# Side-chain choices for a minibinder against a Microbacterium polyketide cyclase family protein

An arginine in a loop stands out at this binding site, beside strands that carry both nonpolar and polar side chains. The target is a Microbacterium protein annotated as "polyketide cyclase / dehydrase and lipid transport", possibly a single domain of it. All structures and binding outcomes here are computed, with none measured in a laboratory.

Target sequence: MISTMDAVVDIDRPVDEVYRRWTDFDDLPDLLPSVERVERVDDDVTHWDARVGGLRRSFYATTVEEIPNQQISWTSDTGRQHNGIVMFTRLTSDRTRLELRLAWVPESFLERTGARLGIDRQIAERDLARFTQRVEDAPAIEPPVPW

Starting minibinder, 94 residues: SNNLQEALAGEEGQKVKEQLKALLKELIAIAEKHGFTTFKKKFEKILKDLEEGNPVDVDEVIGMLLLSYFQFIDDYPKPMKRADKILDKIMRMQ

Predicted starting complex, target first:
């Protein structure tokens, strides 16, 4: 039995800007409240410290596929938890859809009843709403001026 | 242990291993068709290690099958439904 969660937000910023903010790991804890720390430890490996529903979780994530401005997929060192895909869709030149898909194997009967899934979805939706607010409130990034 | 070769020991496990190898060959072809170079390389390594009797990380296989399901279910529903069934079998044999 596979458990899944999908969360979607539309952001009034260009796709390259949204993608850049998502991949700026130094700033990410300020943008995603559930993320306490993220650190690059190798070219394709990051370490995450997160707090979800009062529970601390730490894991290594390995990037599987990264297609600039389109998607990032990853697996975790646990394999059963913290795997996902984030997708970025250009809706207009100034508007982006971000979709987060997480998948895991439920470990307990309580998780299979869906009580934890509802909490995790609500937390993910709050994180994406905060990300959206912070990205939209930042000054627009101007293209470099050619000289 | 976290070694898939040990988890799939025995008669039923060998049948699951053969099903997984067949699926991996399909996933390699799908990944190549779409230019997903990293997916392809990871599936190729898992397939090679299974064929050669080398250790295979169960958690890596689980994670890659989960991602493949989300990545490809819309365009390749039949292989991904088999991936889900194979994943269920691996989980039960843990």
């Amino acid at each position: 039995m596979i458990s899944t969660m999908d969360a979607v937000v539309d952001i009034d910023r260009p796709v390259d800007e949204v993608y850049r903010r998502w991949t700026d790991f130094d700033d990410l804890p300020d943008l995603l409240p559930s993320v306490e720390r993220v650190e690059r430890v190798d070219d394709d490996v990051t370490h995450w410290d997160a707090r979800v529903g009062g529970l601390r979780r730490s894991f290594y994530a390995t990037t599987v596929e990264e297609i600039p401005n389109q998607q990032i997929s990853w697996t975790s060192d646990t394999g059963r938890q913290h795997n996902g895909i984030v997708m970025f869709t250009r809706l207009t030149s100034d508007r982006t859809r971000l979709e987060l898909r997480l998948a895991w194997v439920p470990e307990s009967f309580l998780e299979r009843t869906g009580a934890r899934l509802g909490i995790d979805r609500q937390i993910a939706e709050r994180d994406l709403a905060r990300f959206t607010q912070r990205v939209e409130d930042a000054p627009a990034i101007e293209p470099p001026v050619p000289w | 242990s976290n070694n898939l070769q040990e988890a799939l020991a025995g008669e039923e496990g060998q049948k699951v291993k053969e099903q997984l190898k067949a699926l991996l060959k399909e996933l390699i072809a799908i990944a190549e068709k779409h230019g997903f170079t990293t997916f392809k390389k990871k599936f190729e390594k898992i397939l090679k290690d299974l064929e050669e009797g080398n250790p295979v990380d169960v958690d890596e296989v689980i994670g890659m099958l989960l991602l493949s399901y989300f990545q490809f279910i819309d365009d390749y529903p039949k292989p991904m439904k088999r991936a889900d069934k194979i994943l269920d079998k691996i989980m039960r044999m843990q």

Each variant is made from, and compared with, the parent sequence, meaning the best design up to that point.

## 1. Phe36Tyr and Asp59Leu

Binder Phe36, in a loop, touches target Glu65, while Asp59 in helix 4 meets target Thr78 and forms a salt bridge with Arg80. Is the variant with Phe36Tyr and Asp59Leu predicted to bind less well?

No, comparable binding is predicted, and the parent sequence stays. Tyr36 adds contact with target Ile67, Leu59 touches target Gly79 instead, and target Arg80 loses both the salt bridge and a hydrogen bond from binder Gln94. Those links may be dispensable, or the gains may offset them.

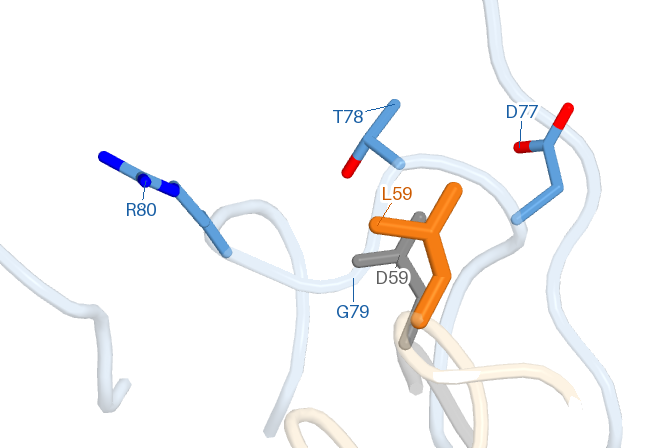
Asp59Leu is shown with the old side chain in gray, the new one in orange, and target Asp77 through Arg80 in blue. In every panel, a dashed line is a polar contact in that particular model; some don't hold up in repeat predictions, and the text doesn't count them.

## 2. Thr38Gly

Binder Thr38, in helix 3, rests against target Val64 and hydrogen-bonds to its backbone, while its own backbone bonds to target Glu65. Is Thr38Gly a favorable change?

Yes, it is predicted to be highly favorable, and it joins the parent sequence. Gly38 keeps only the backbone bond to Glu65. Lost contacts do not explain a gain, but glycine may let the backbone settle more comfortably against the target strand.

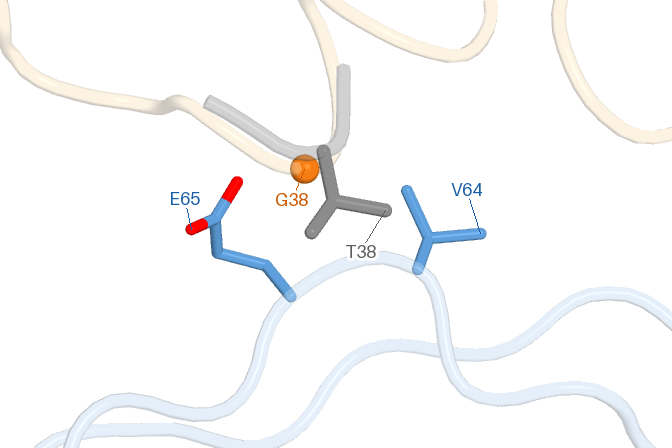
Thr38Gly is shown beside target Val64 and Glu65.

## 3. Leu67His

Binder Leu67, in helix 4, lies across target Val64, Ser73, Trp74, Thr75, Gly84 and Ile85. Would Leu67His be expected to make a stronger or weaker binder?

A far weaker one is predicted, so leucine stays. The variant cannot be placed reliably on the target, leaving no contacts to interpret. A rigid, polar ring probably suits this strand surface less well than an aliphatic chain.

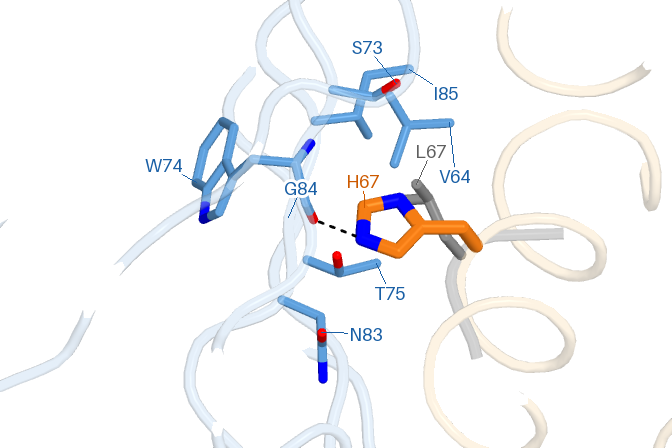
Leu67His is shown with target Val64, Trp74, Thr75 and Ile85.

## 4. Gly38Val and Gly63Leu

Binder Gly38 bonds through its backbone to target Glu65, and Gly63 in helix 4 shares a backbone hydrogen bond with target Gly79. Does Gly38Val with Gly63Leu enhance predicted affinity?

No, predicted affinity is greatly diminished, and both glycines stay. The modelled complex is too uncertain to read. Added bulk may obstruct close backbone approach, though this pair cannot show which substitution is responsible.

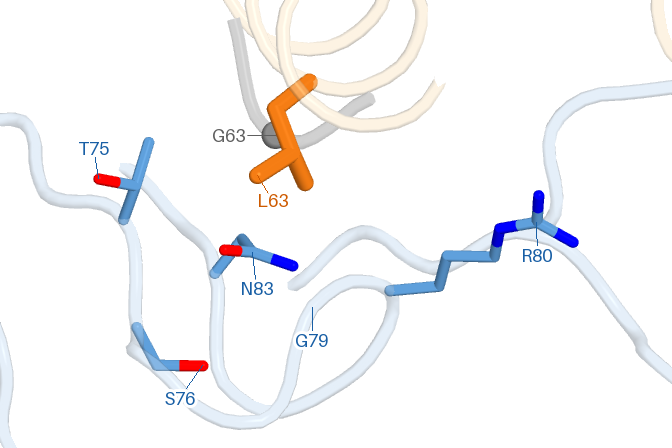
Gly63Leu is shown near target Thr75, Gly79, Arg80 and Asn83.

## 5. Leu67Gln

Binder Leu67 covers the strand surface around target Trp74 and Ile85. Would the Leu67Gln variant be expected to bind less well?

Yes, it is expected to bind far less well, and it is set aside. Gln67 hydrogen-bonds to the backbones of target Trp74 and Gly84, but its packing shrinks to Trp74, and binder Gly63 loses its bond to target Gly79. The new bonds probably cannot repay the cost of burying a polar amide.

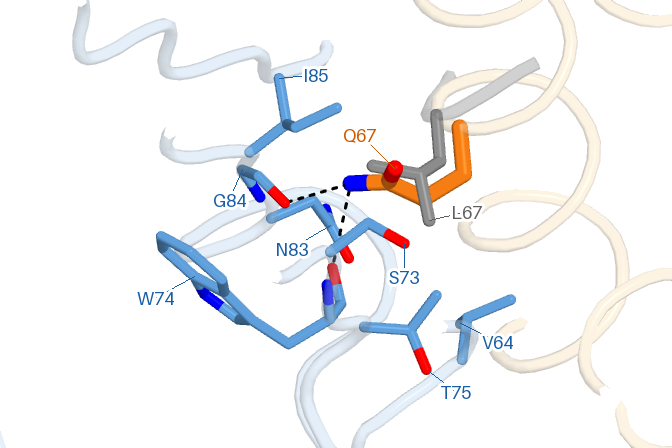
Leu67Gln is shown with target Ser73, Trp74, Gly84 and Ile85.

## 6. Leu87Ala

Binder Leu87, in helix 5, leans on target Ile2. Could you say whether Leu87Ala favors binding?

It is predicted to be unfavorable, so leucine is kept. Ala87 makes no lasting contact with the target, and binder Ile62 loses touch with target Gly79. Alanine seems too short to maintain the hydrophobic contact with the target's N-terminal segment.

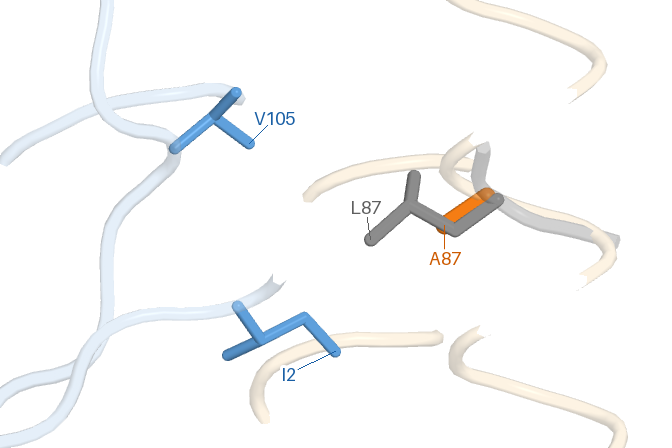
Leu87Ala is shown beside target Ile2 and Val105.

## 7. Phe36Lys and Gln71Leu

In the parent sequence, Phe36 touches target Glu65 and Ile67. Binder Gln71, in helix 4, contacts target Ile85 and hydrogen-bonds to the target's own Gln71. Would Phe36Lys with Gln71Leu be expected to give a stronger or weaker binder?

Neither; predicted binding is comparable, and the pair is not carried forward. Lys36 now bonds to target Gln71, while Leu71 keeps the Ile85 contact. One hydrogen bond may stand in for the other, although contacts also shift elsewhere.

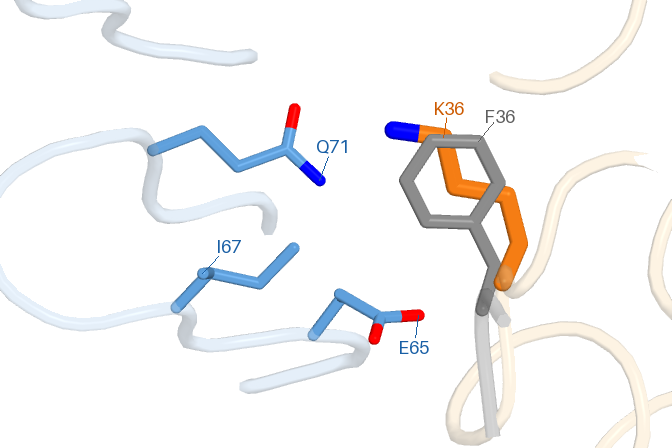
Phe36Lys is shown with target Glu65, Ile67 and Gln71.

## 8. Met64Trp

Binder Met64, in helix 4, sits against target Val64 and Thr75. Does the Met64Trp variant show enhanced computed affinity?

No, computed affinity falls sharply, and methionine stays. Trp64 touches the same residues, while binder Asp59 gains a salt bridge to target Arg80 and binder Ile62 leaves target Gly79. These contacts do not explain so large a loss; perhaps the bulky indole fits poorly where flexible methionine can adapt.

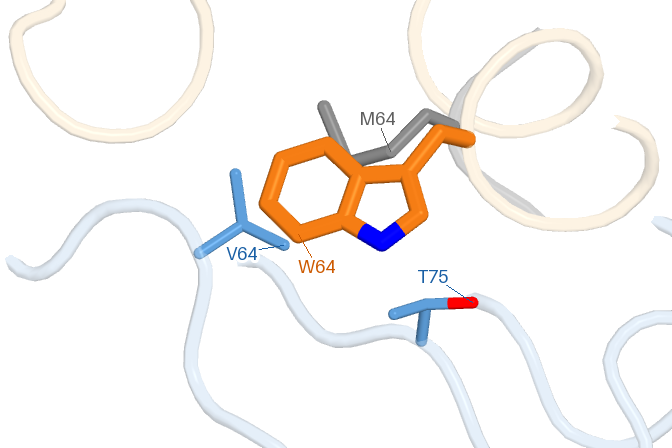
Met64Trp is shown against target Val64 and Thr75.

## 9. Phe36Tyr

The ring of binder Phe36 lies against target Glu65 and Ile67. Is the variant with Phe36Tyr alone predicted to bind less well?

No, similar binding is predicted, leaving the parent sequence unchanged. Tyr36 keeps both neighbors, though the hydrogen bond between binder Gln71 and target Gln71 disappears. The added hydroxyl appears to offer little.

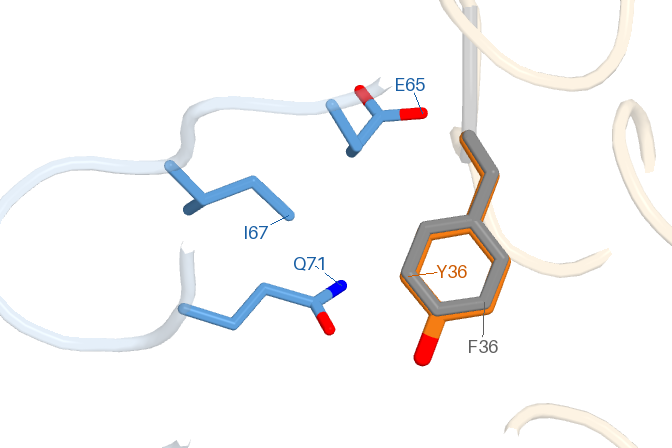
Phe36Tyr is shown near target Glu65, Ile67 and Gln71.

## 10. Phe36His and Gly63Ser

Binder Phe36 meets target Glu65 and Ile67, and binder Gly63 bonds to the backbone of target Gly79. Is Phe36His with Gly63Ser a favorable change?

No, the prediction is unfavorable, and neither is kept. His36 hydrogen-bonds to Glu65 but leaves Ile67, while Ser63 presses against target Thr75 and Gly79 without the backbone bond. Since position 36 tolerates other residues, crowding by serine is the likelier cause, though it is not isolated here.

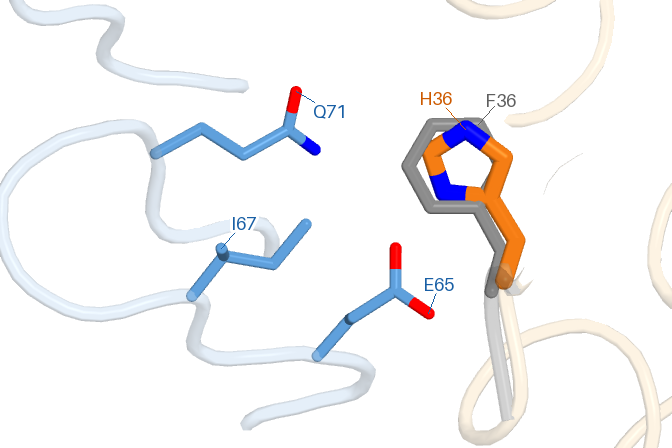
Phe36His is shown beside target Glu65, Ile67 and Gln71.

## 11. Leu67Val and Met91Val

Binder Leu67 spans the strand surface that includes target Val64, Trp74 and Ile85, and Met91 in helix 5 touches target Arg80 and Val105. If Leu67Val and Met91Val were made, would the binder be predicted to be stronger or weaker?

It is predicted to be stronger, and both enter the parent sequence. Val67 contacts target Asn83 and Ile85, Val91 keeps only Val105, and binder Gly63 loses its backbone bond. Shorter nonpolar chains may let the helices seat better, but neither substitution can take the credit alone.

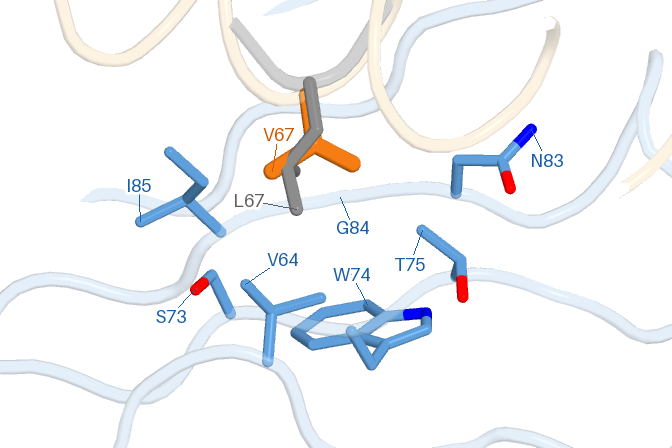
Leu67Val is shown with target Val64, Trp74, Asn83 and Ile85.

## 12. Gly63Leu

Binder Gly63 now only grazes target Thr75, Gly79 and Asn83. Does Gly63Leu alone enhance modelled affinity?

No, modelled affinity is greatly diminished, so glycine remains. Leu63 contacts Thr75 and Gly79, but binder Asp59 and Ile62 lose target Gly79, and binder Val67 loses target Asn83. A side chain here probably wedges helix 4 away from the target loop, which would also fit the earlier leucine and serine variants at this position.

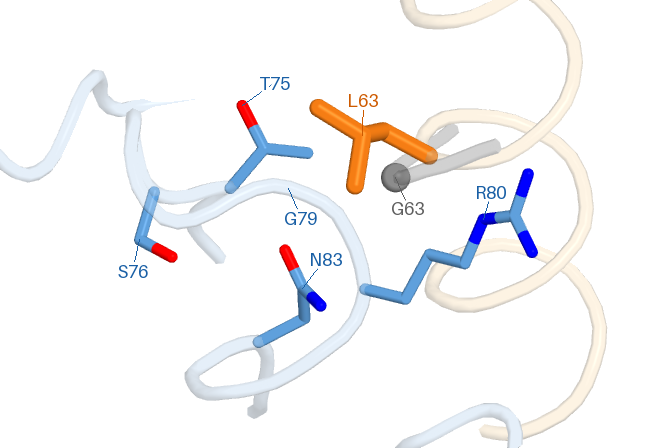
Gly63Leu is shown beside target Thr75, Ser76, Gly79, Arg80 and Asn83.

## 13. Tyr69Glu

Binder Tyr69, in helix 4, rests on target Ile2. Would the Tyr69Glu variant be expected to bind less well?

No, comparable binding is expected, and the parent sequence stands. Glu69 has no persistent partner on the target, and binder Leu66 and Val67 shed some contacts. The tyrosine seems dispensable, perhaps because other binder residues also cover Ile2.

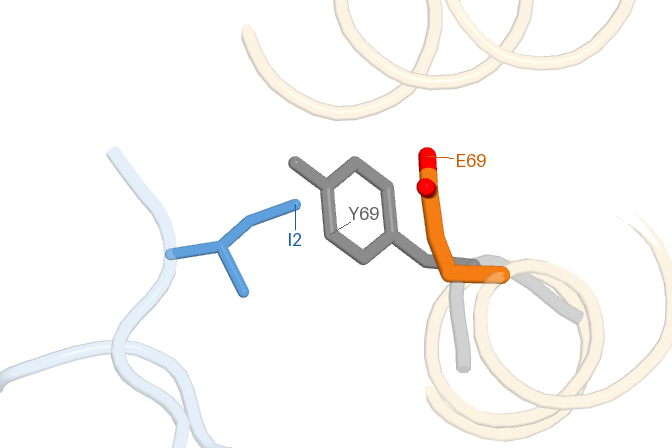
Tyr69Glu is shown next to target Ile2.

## 14. Leu66Glu and Phe70Gly

In binder helix 4, Leu66 touches target Ile2, Arg80 and Ala103 through Val105, while Phe70 covers target Thr4, Ile85 and Arg101 through Ala103. Is Leu66Glu with Phe70Gly favorable?

It is predicted to be neutral, and the pair is not adopted. Glu66 keeps most of leucine's contacts and hydrogen-bonds to target Asn83 and the backbone of Val105. Gly70 loses the ring's packing but bonds through its backbone to target Arg101. The new polar links may compensate for the lost nonpolar surface.

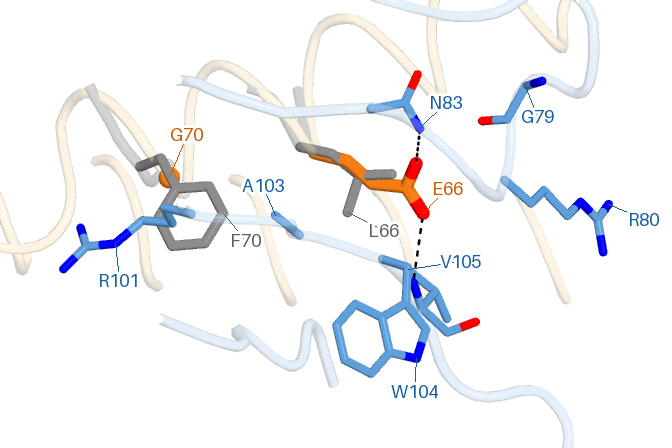
Leu66Glu and Phe70Gly are shown with target Arg80, Asn83, Arg101, Ala103 and Val105.

## 15. Phe36Asn

Binder Phe36 still lies against target Glu65 and Ile67. Would Phe36Asn be expected to produce a stronger or weaker binder?

Neither; computed binding is about the same, and phenylalanine stays. Asn36 gives up Ile67 and hydrogen-bonds to Glu65, which loses its bond to the backbone of binder Phe39. This loop position apparently does not need an aromatic ring.

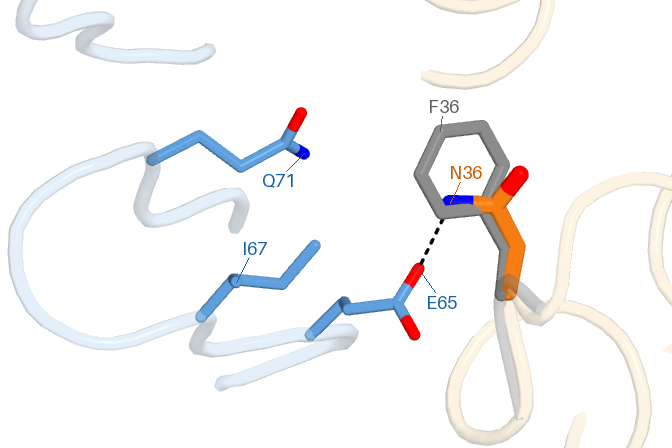
Phe36Asn is shown with target Glu65, Ile67 and Gln71.

## 16. Phe70Ile

Binder Phe70 lies over the strands at target Thr4, Ile85, Arg101, Leu102 and Ala103. Does the Phe70Ile variant show enhanced predicted affinity?

Yes, predicted affinity is enhanced, and this becomes the parent sequence. Ile70 retains all those contacts, adds target Gly84, and bonds through its backbone to Arg101. Binder Leu66, Tyr69 and Val91 also gain contacts. Isoleucine may permit the close approach that glycine allows while still supplying nonpolar packing.

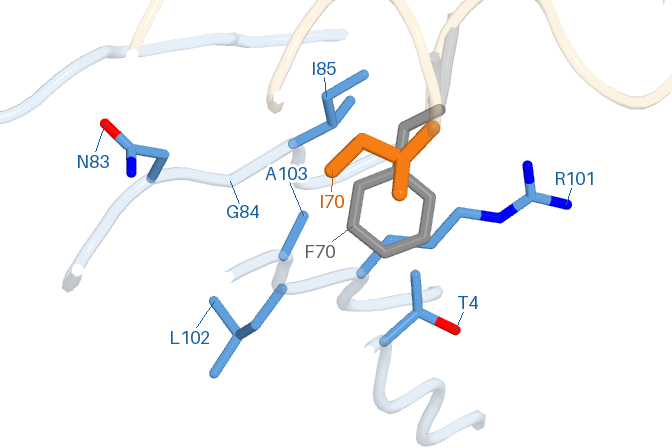
Phe70Ile is shown among target Thr4, Gly84, Ile85 and Arg101 through Ala103.

## 17. Gln94Arg

Binder Gln94, at the C-terminus, hydrogen-bonds to target Arg80. Is the Gln94Arg variant predicted to bind less well?

No, comparable binding is predicted, and glutamine is retained. Arg94 finds no stable contact, and binder Val91 loses touch with Arg80. The like charges can probably avoid each other at the chain's end, and the lost bond seems to matter little.

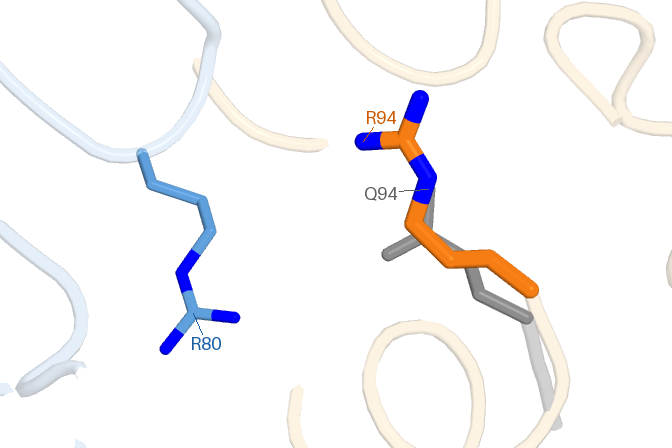
Gln94Arg is shown near target Arg80.

## The resulting design

The best design overall carries Thr38Gly, Leu67Val, Phe70Ile and Met91Val. It is predicted to bind far better than the start, with a confidently modelled interface.

Final sequence: SNNLQEALAGEEGQKVKEQLKALLKELIAIAEKHGFTGFKKKFEKILKDLEEGNPVDVDEVIGMLLVSYIQFIDDYPKPMKRADKILDKIVRMQ

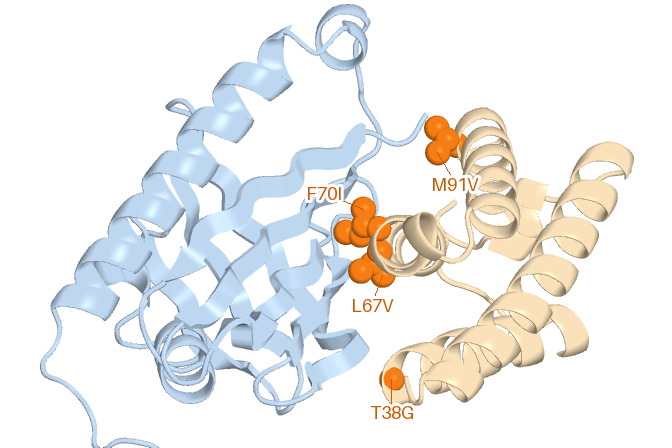
The whole final complex shows the target in pale blue and the binder in pale orange, with side chains that differ from the start as orange spheres.

## What does this target want from a binder?

The predictions favor a close fit of helix 4 against the target's strands, using nonpolar side chains of modest size. Methionine at binder position 64 meets target Val64 and Thr75, valine at 67 meets target Thr75 and Ile85, and isoleucine at 70 covers the surface around target Ile85 and Ala103. Valine at 67 is supported only together with valine at 91. Binder Leu66 and Leu87 cover target Ile2 and Val105, and position 87 appears to need more reach than alanine offers.

Glycine is favored at binder positions 38 and 63, where the backbone approaches target Glu65 and Gly79, respectively. Binder positions 36, 69 and 94 tolerate change, and polar links to target Arg80 seem to count for little.

The predictions argue against a side chain at binder position 63, a bulky ring at 64, and a polar residue at 67, even one that makes new hydrogen bonds.